Shaping a minibinder against structural protein 7

The target is structural protein 7, or possibly one domain of it. Its site spans several strands and neighbouring loops, where exposed leucines and a tyrosine lie among charged side chains.

Target sequence: MLYEYVATYGDKYRIDSFKGHRELRKDHLELLQGKVYYNSKNTLRIETTLLYEVGQFVSIGGYPYGGRKFRLLELSITDNPVLDKAEIISRKVKNDN

Starting sequence of the 63-residue binder: DLKAVAYQVIAEHSDYIFRGMLEVKVPGNKPYYPIYLTDKNDDDYTVLVYEKNGEVKVVMRKT

Here is the predicted structure of the unmutated complex.
Amino acid sequence: MLYEYVATYGDKYRIDSFKGHRELRKDHLELLQGKVYYNSKNTLRIETTLLYEVGQFVSIGGYPYGGRKFRLLELSITDNPVLDKAEIISRKVKNDN
Amino acid sequence: DLKAVAYQVIAEHSDYIFRGMLEVKVPGNKPYYPIYLTDKNDDDYTVLVYEKNGEVKVVMRKT
Repeated sequence: MLYEYVATYGDKYRIDSFKGHRELRKDHLELLQGKVYYNSKNTLRIETTLLYEVGQFVSIGGYPYGGRKFRLLELSITDNPVLDKAEIISRKVKNDN
Repeated sequence: DLKAVAYQVIAEHSDYIFRGMLEVKVPGNKPYYPIYLTDKNDDDYTVLVYEKNGEVKVVMRKT
């Protein structure tokens, strides 16, 4: 079962549109099965077979550059978030049809 | 102790641009340190400094 999530990453940083995908990790360490895509201003899209509930905390991994901009290298699932209001806000099943 | 290793890793990669380091604290675990580097070709790398089974691990990968 493939799920599609939308997650916010808080207000501290801005992530510009990017091509391709970034890694999904646990606690900035363990690589998980999944892909992280740009979605919209202040949100990211996650595709994974892993099941999470709305409200599951996330944390952006990478580095700031120029003002409030942030270069995203991975999005982590975590129970110990650093940024306020960084969480999954929706879940749906991704069907091929 | 792992923080000292992480600073040594940064020093050993002086030919990279140091972008930042996180200190990740998960209850029940020692803190560990993702380090973000960029090489001269503008390629990004992550170096993970952590402990597994009592051993210090330093794992570098292109991201």

Every structure and outcome here reflects how a predictive model sees the interface, and none comes from an experiment.

The binder meets the site with the face of a sheet. Its Tyr36 and Asp44 lie against target Leu73, while its Tyr32, Leu48 and Tyr50 gather around target Leu29. Each step makes one replacement in the parent sequence, meaning the best binder so far, and is judged against it.

Step 1 changes tyrosine 36 to arginine in the binder's second strand, and predicted affinity falls. The tyrosine rests on target Gly62 and Leu73, whereas the arginine variant cannot be placed reliably. A flexible, charged side chain is probably a poor substitute for a flat ring on this uncharged patch.

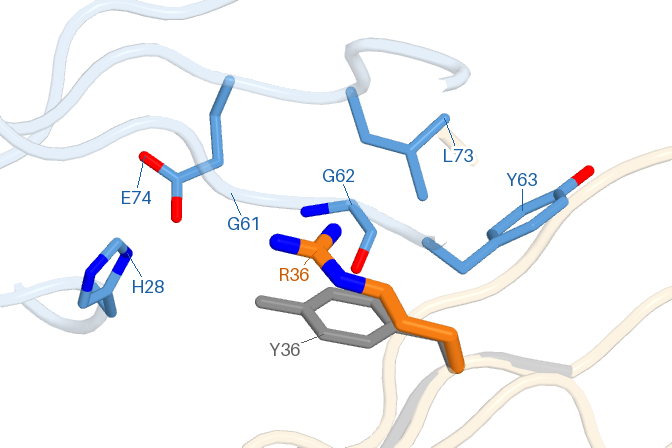
Tyrosine 36 to arginine is overlaid on the parent pose near target Gly62, Leu73 and Glu74, with the old side chain gray, the new one orange and target residues blue. The close-ups each come from a single predicted structure, whose polar contacts are dashed; the discussion ignores those that don't recur across predictions.

Step 2, arginine 19 to isoleucine in the first strand, is predicted to be harmful. Arg19 leans on target Tyr63, and with isoleucine the binder's position becomes uncertain. The shorter, branched side chain may fit less well against the ring.

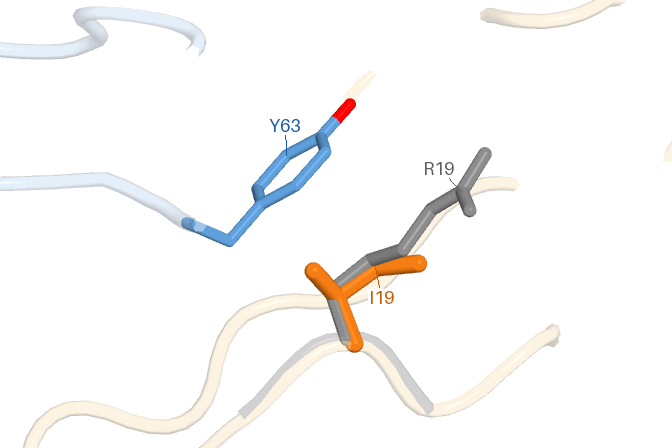
Arginine 19 to isoleucine is overlaid on the parent pose beside target Tyr63.

In step 3, lysine 30 to threonine leaves predicted binding unchanged. Neither side chain keeps up any contact with the target from this loop, which likely explains why the charge is dispensable.

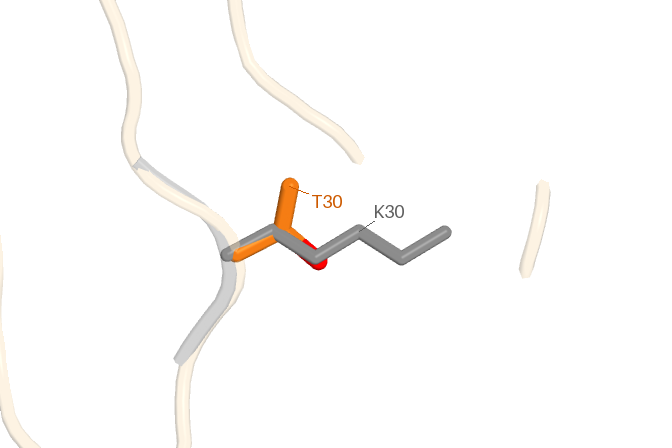
Lysine 30 to threonine is shown, with no target residue near enough to draw.

Step 4 takes threonine 63 to lysine at the binder's C-terminus, and the modelled interface deteriorates. The threonine only grazes target Glu23 and Leu73, yet the lysine variant has no dependable binding arrangement. A nearby glutamate is apparently not enough to make a long, positive side chain fit here.

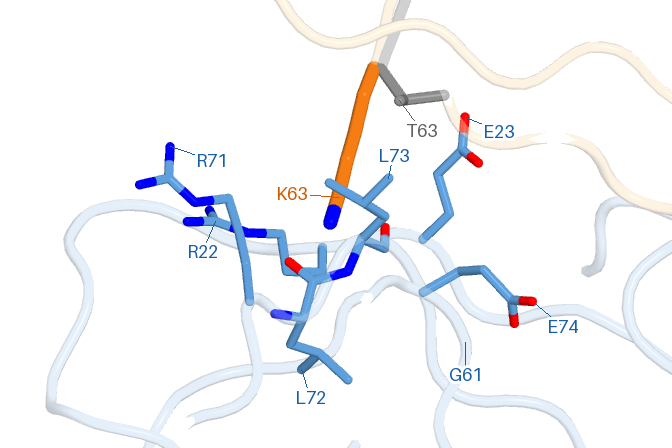
Threonine 63 to lysine is overlaid on the parent pose near target Arg22, Glu23, Arg71 and Leu73.

With tyrosine 36 to serine in step 5, predicted binding is reduced. The model no longer settles on a placement for the binder. Serine keeps a hydroxyl but is presumably too small to cover target Gly62 and Leu73 as the ring does.

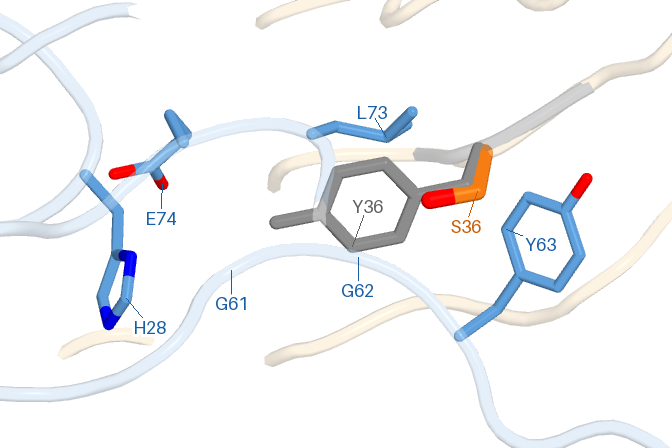
Tyrosine 36 to serine is overlaid on the parent pose by target Gly62 and Leu73.

Step 6 changes aspartate 44 to threonine in the third strand, and predicted affinity falls. Asp44 hydrogen-bonds to target Tyr63, lies against that residue and Leu73, and forms a salt bridge with target Arg71. With threonine the docking is uncertain, plausibly because the carboxylate behind those polar contacts is gone.

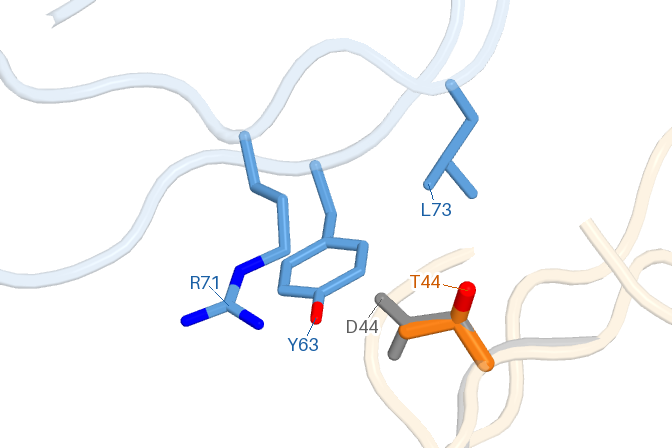
Aspartate 44 to threonine is overlaid on the parent pose near target Tyr63, Arg71 and Leu73.

Leucine 22 to arginine, in step 7, makes the design less likely to bind, by the model. From the first strand, Leu22 sits against target His28, while the variant finds no convincing fit. The histidine ring may favor a compact, nonpolar neighbour over a long, charged one.

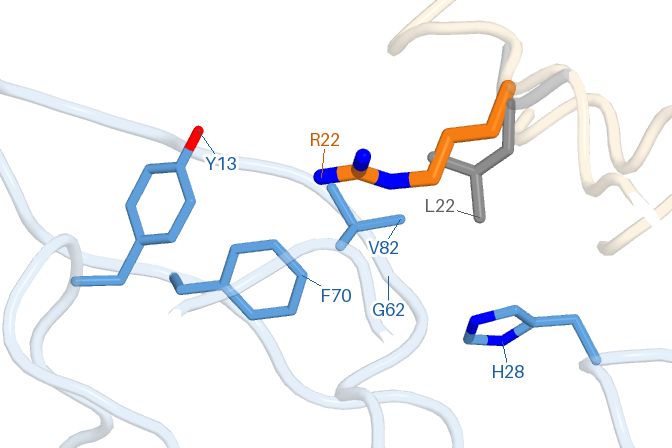
Leucine 22 to arginine is overlaid on the parent pose near target Tyr13, His28 and Phe70.

In step 8, arginine 19 to glutamine reduces predicted binding. The model becomes unsure where the binder sits, so the contact with target Tyr63 cannot be assessed. In this parent sequence, arginine's long chain and flat tip may help to steady the complex.

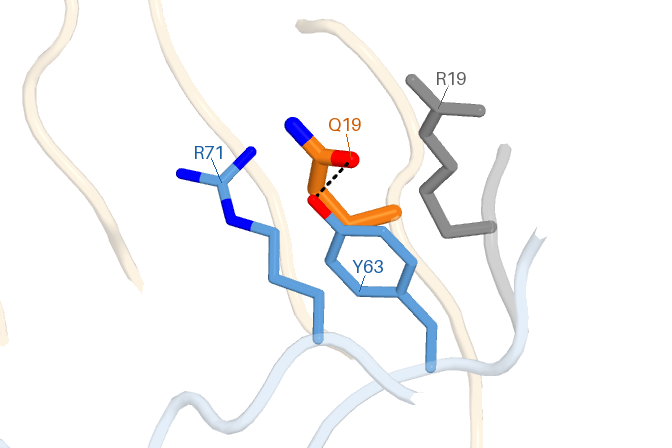
Arginine 19 to glutamine is shown with target Tyr63 and Arg71.

Step 9, tyrosine 36 to histidine, is predicted to be harmful. Although histidine is aromatic, the variant has no well-defined position on the target. Together with the arginine and serine results, this suggests that target Gly62 and Leu73 suit a larger, more hydrophobic ring.

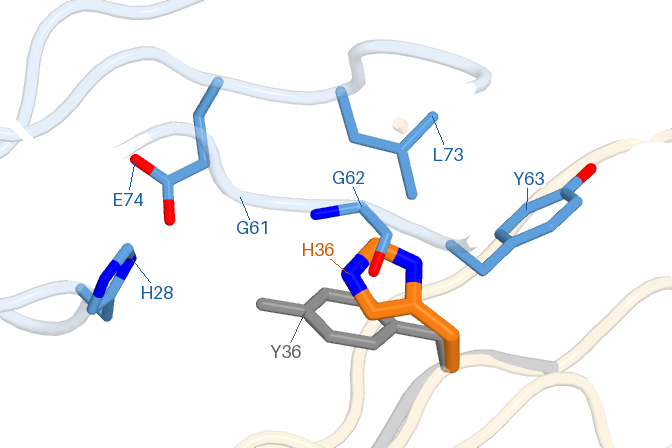
Tyrosine 36 to histidine is overlaid on the parent pose beside target Gly62 and Leu73.

Step 10 takes arginine 61 to isoleucine in the fourth strand, and the modelled interface deteriorates. Arg61 forms a salt bridge with target Glu23 but also lies near the positive charge of target Arg25. Isoleucine can neither pair with the one nor repel the other, and its variant cannot be placed with confidence, so the attraction probably matters more.

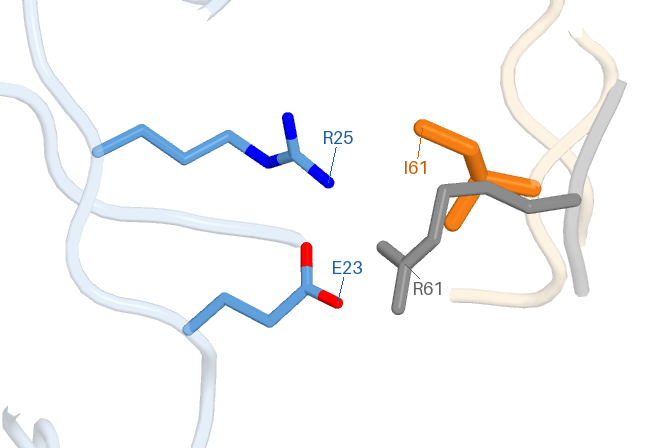
Arginine 61 to isoleucine is overlaid on the parent pose near target Glu23 and Arg25.

Threonine 38 to serine, in step 11, is predicted to be harmless. Both side chains just brush target Tyr63 from the second strand, so the methyl group seems to add little. With no gain, the starting design remains the parent sequence.

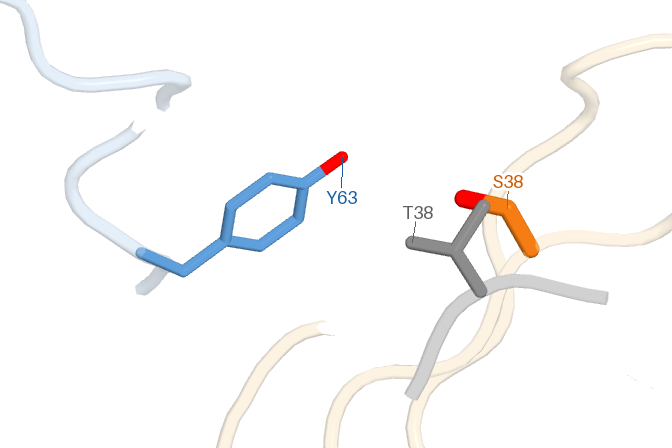
Threonine 38 to serine is shown beside target Tyr63.

Step 12 changes threonine 63 to valine, and predicted affinity rises sharply. Where threonine skims target Glu23 and Leu73, valine settles against target Arg22 and Leu73. It has nearly the same shape, with a methyl in place of the hydroxyl, which likely suits the leucine and the hydrocarbon stretch of the arginine. A preference for a small, nonpolar group would also explain the lysine result. Val63 joins the parent sequence.

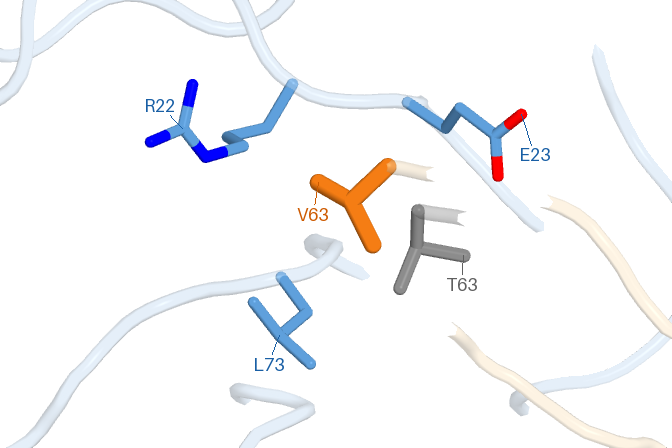
Threonine 63 to valine is shown with target Arg22, Glu23 and Leu73.

With leucine 48 to valine in step 13, the modelled interface improves greatly. Either side chain touches target Leu29 from the third strand, and the new contacts appear elsewhere. Binder Pro34 now meets target His28, binder Tyr36 hydrogen-bonds to target Glu74, and binder Thr46 hydrogen-bonds to target Arg25. The smaller side chain may let the sheet sit closer, bringing its neighbours within reach of their partners. Val48 is carried forward.

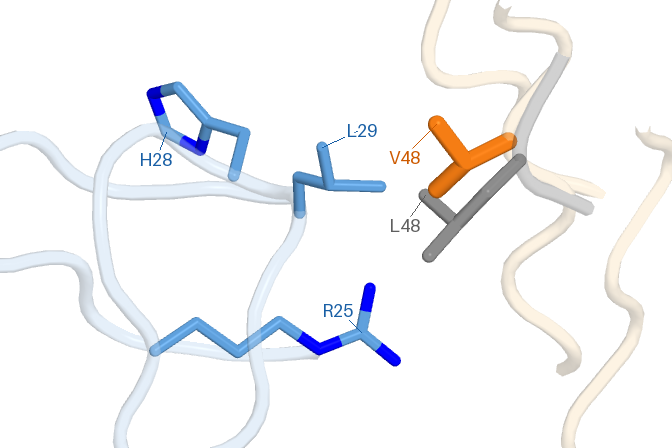
Leucine 48 to valine is shown with target Arg25, His28 and Leu29.

Step 14 takes tyrosine 32 to histidine in the second strand, and predicted binding is improved. Histidine preserves both the hydrogen bond to the backbone of target Asp27 and the packing against target Leu29, while binder Val24 gains contact with Asp27. Perhaps the smaller ring does the same job and allows a snugger fit. His32 enters the parent sequence.

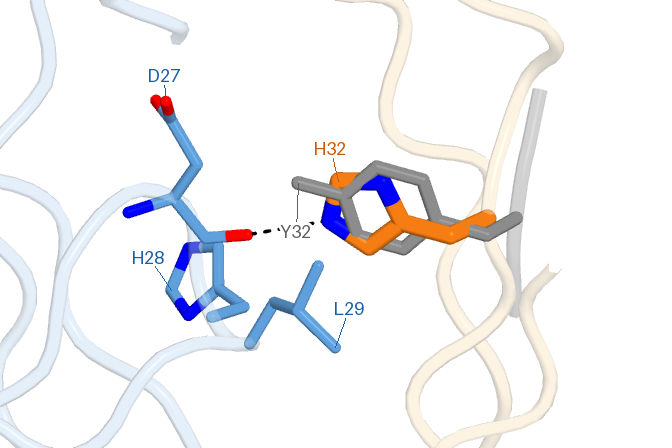
Tyrosine 32 to histidine is shown with target Asp27, His28 and Leu29.

In step 15, aspartate 44 to tyrosine makes the design less likely to bind, by the model. The ring spreads across target Arg22, Tyr63, Arg71 and Leu73, and binder Leu22 reaches target Leu83. However, the aspartate's hydrogen bond to Tyr63 disappears, and the one that binder Thr38 makes to Tyr63 in the parent sequence gives way to simple contact. Binder Val24 and Arg61 also lose their packing against target Asp27 and Glu23, respectively. Added bulk seems not to repay the loss of well-placed polar bonds.

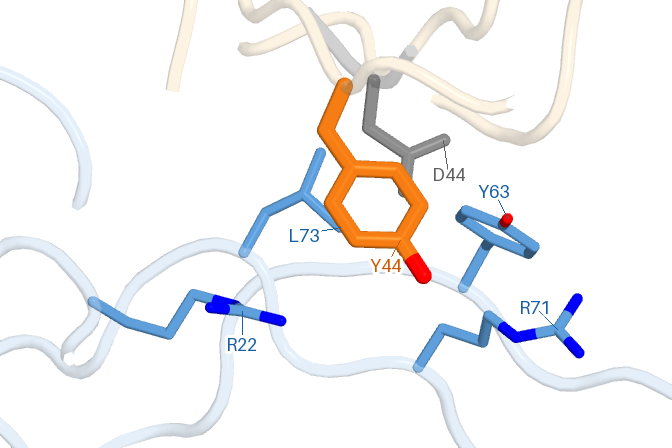
Aspartate 44 to tyrosine is shown with target Arg22, Tyr63, Arg71 and Leu73.

Step 16, proline 27 to leucine, leaves predicted binding unchanged. By now this loop proline only glances off target Asn80, and leucine makes no lasting contact, so little appears to be at stake. The parent sequence keeps Pro27.

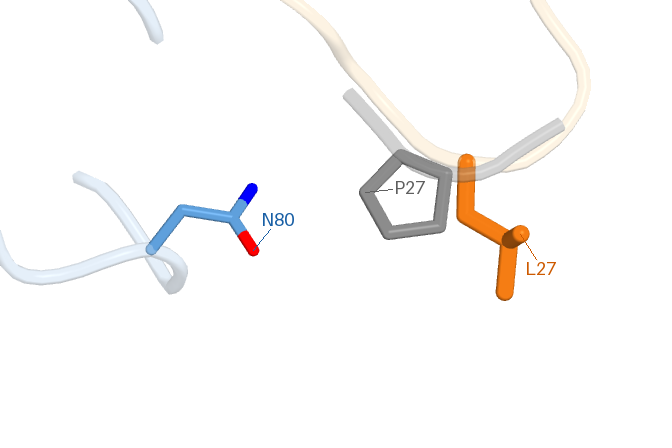
Proline 27 to leucine is shown near target Asn80.

Step 17 changes arginine 19 to alanine, and predicted affinity falls. Alanine still touches target Tyr63, but the hydrogen bond between binder Thr38 and that tyrosine is lost. A longer side chain at position 19 may help hold the ring where Thr38 can reach it.

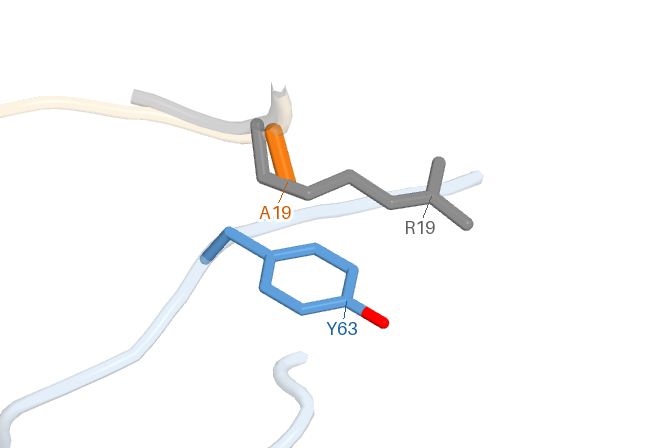
Arginine 19 to alanine is shown beside target Tyr63.

Step 18 repeats arginine 19 to glutamine on the current parent sequence, and predicted binding is about unchanged. Glutamine lies against target Tyr63 as arginine does, and Arg19 stays. The same replacement is predicted to be harmful in step 8, so the contacts gained since may have made the interface more forgiving. A replacement's effect can depend on the sequence around it.

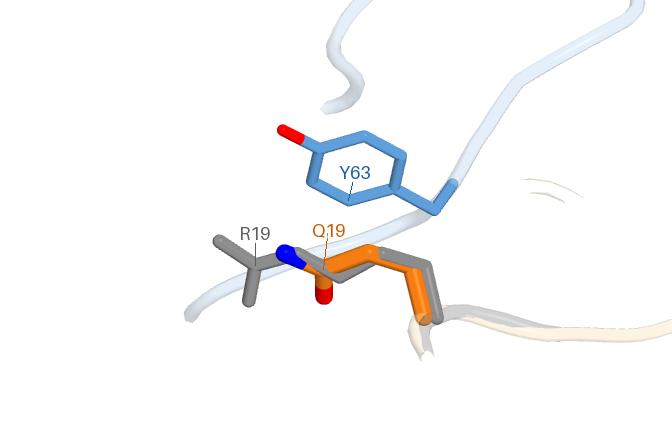
Arginine 19 to glutamine is shown beside target Tyr63.

With proline 34 to lysine in step 19, the modelled interface deteriorates severely. From the second strand, lysine keeps proline's contact with target His28, adds a hydrogen bond to its backbone and forms a salt bridge with target Glu74, but it also brings positive charge close to target Arg25. Binder Tyr36, Thr38 and Thr46 lose their hydrogen bonds to target Glu74, Tyr63 and Arg25, respectively. The lysine probably competes for Glu74 and repels Arg25, upsetting a network worth more than its own new bonds.

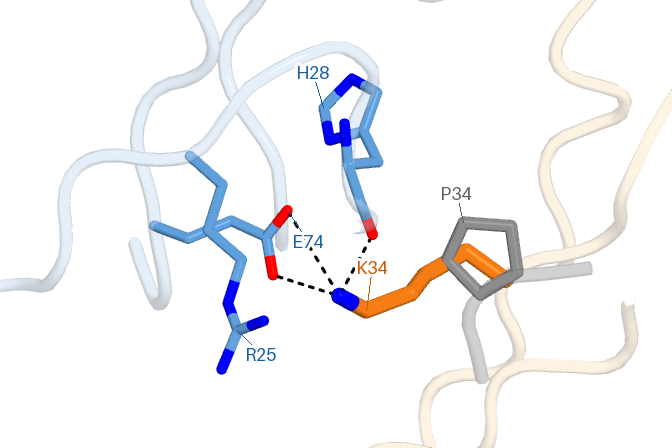
Proline 34 to lysine is shown with target Arg25, His28 and Glu74.

The best design combines threonine 63 to valine, leucine 48 to valine and tyrosine 32 to histidine. By the model it is far more likely to bind than the start, and its interface is predicted with confidence.

Final sequence: DLKAVAYQVIAEHSDYIFRGMLEVKVPGNKPHYPIYLTDKNDDDYTVVVYEKNGEVKVVMRKV

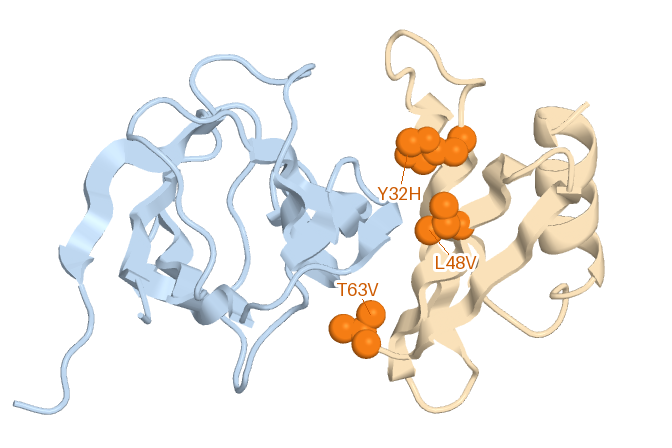
The whole final complex is shown with the target pale blue, the binder pale orange and the side chains that differ from the start as orange spheres.

For this target, the predictions favor a close-fitting sheet with compact side chains at key points. Around target Leu29, that means valine at binder position 48, alongside Tyr50, and histidine at 32 to bond with the backbone of target Asp27. Nonpolar binder residues Leu22, Val24, Val26 and Pro34 cover target Asp27 and His28. Around target Leu73, the model prefers a small hydrophobic residue at binder position 63 and a full tyrosine ring at 36, which also bonds to target Glu74.

The favored polar contacts run from binder Asp44 and Thr38 to target Tyr63, from binder Thr46 to target Arg25, and from binder Arg61 to target Glu23. Binder position 19 does best with a long side chain, arginine being the more dependable choice, while loop positions 27 and 30 tolerate the replacements tried. The predictions argue against positive charge at binder positions 22, 34, 36 and 63, against shrinking Tyr36 or giving up the charged groups of Asp44 and Arg61, and against new contacts that come at the cost of existing hydrogen bonds.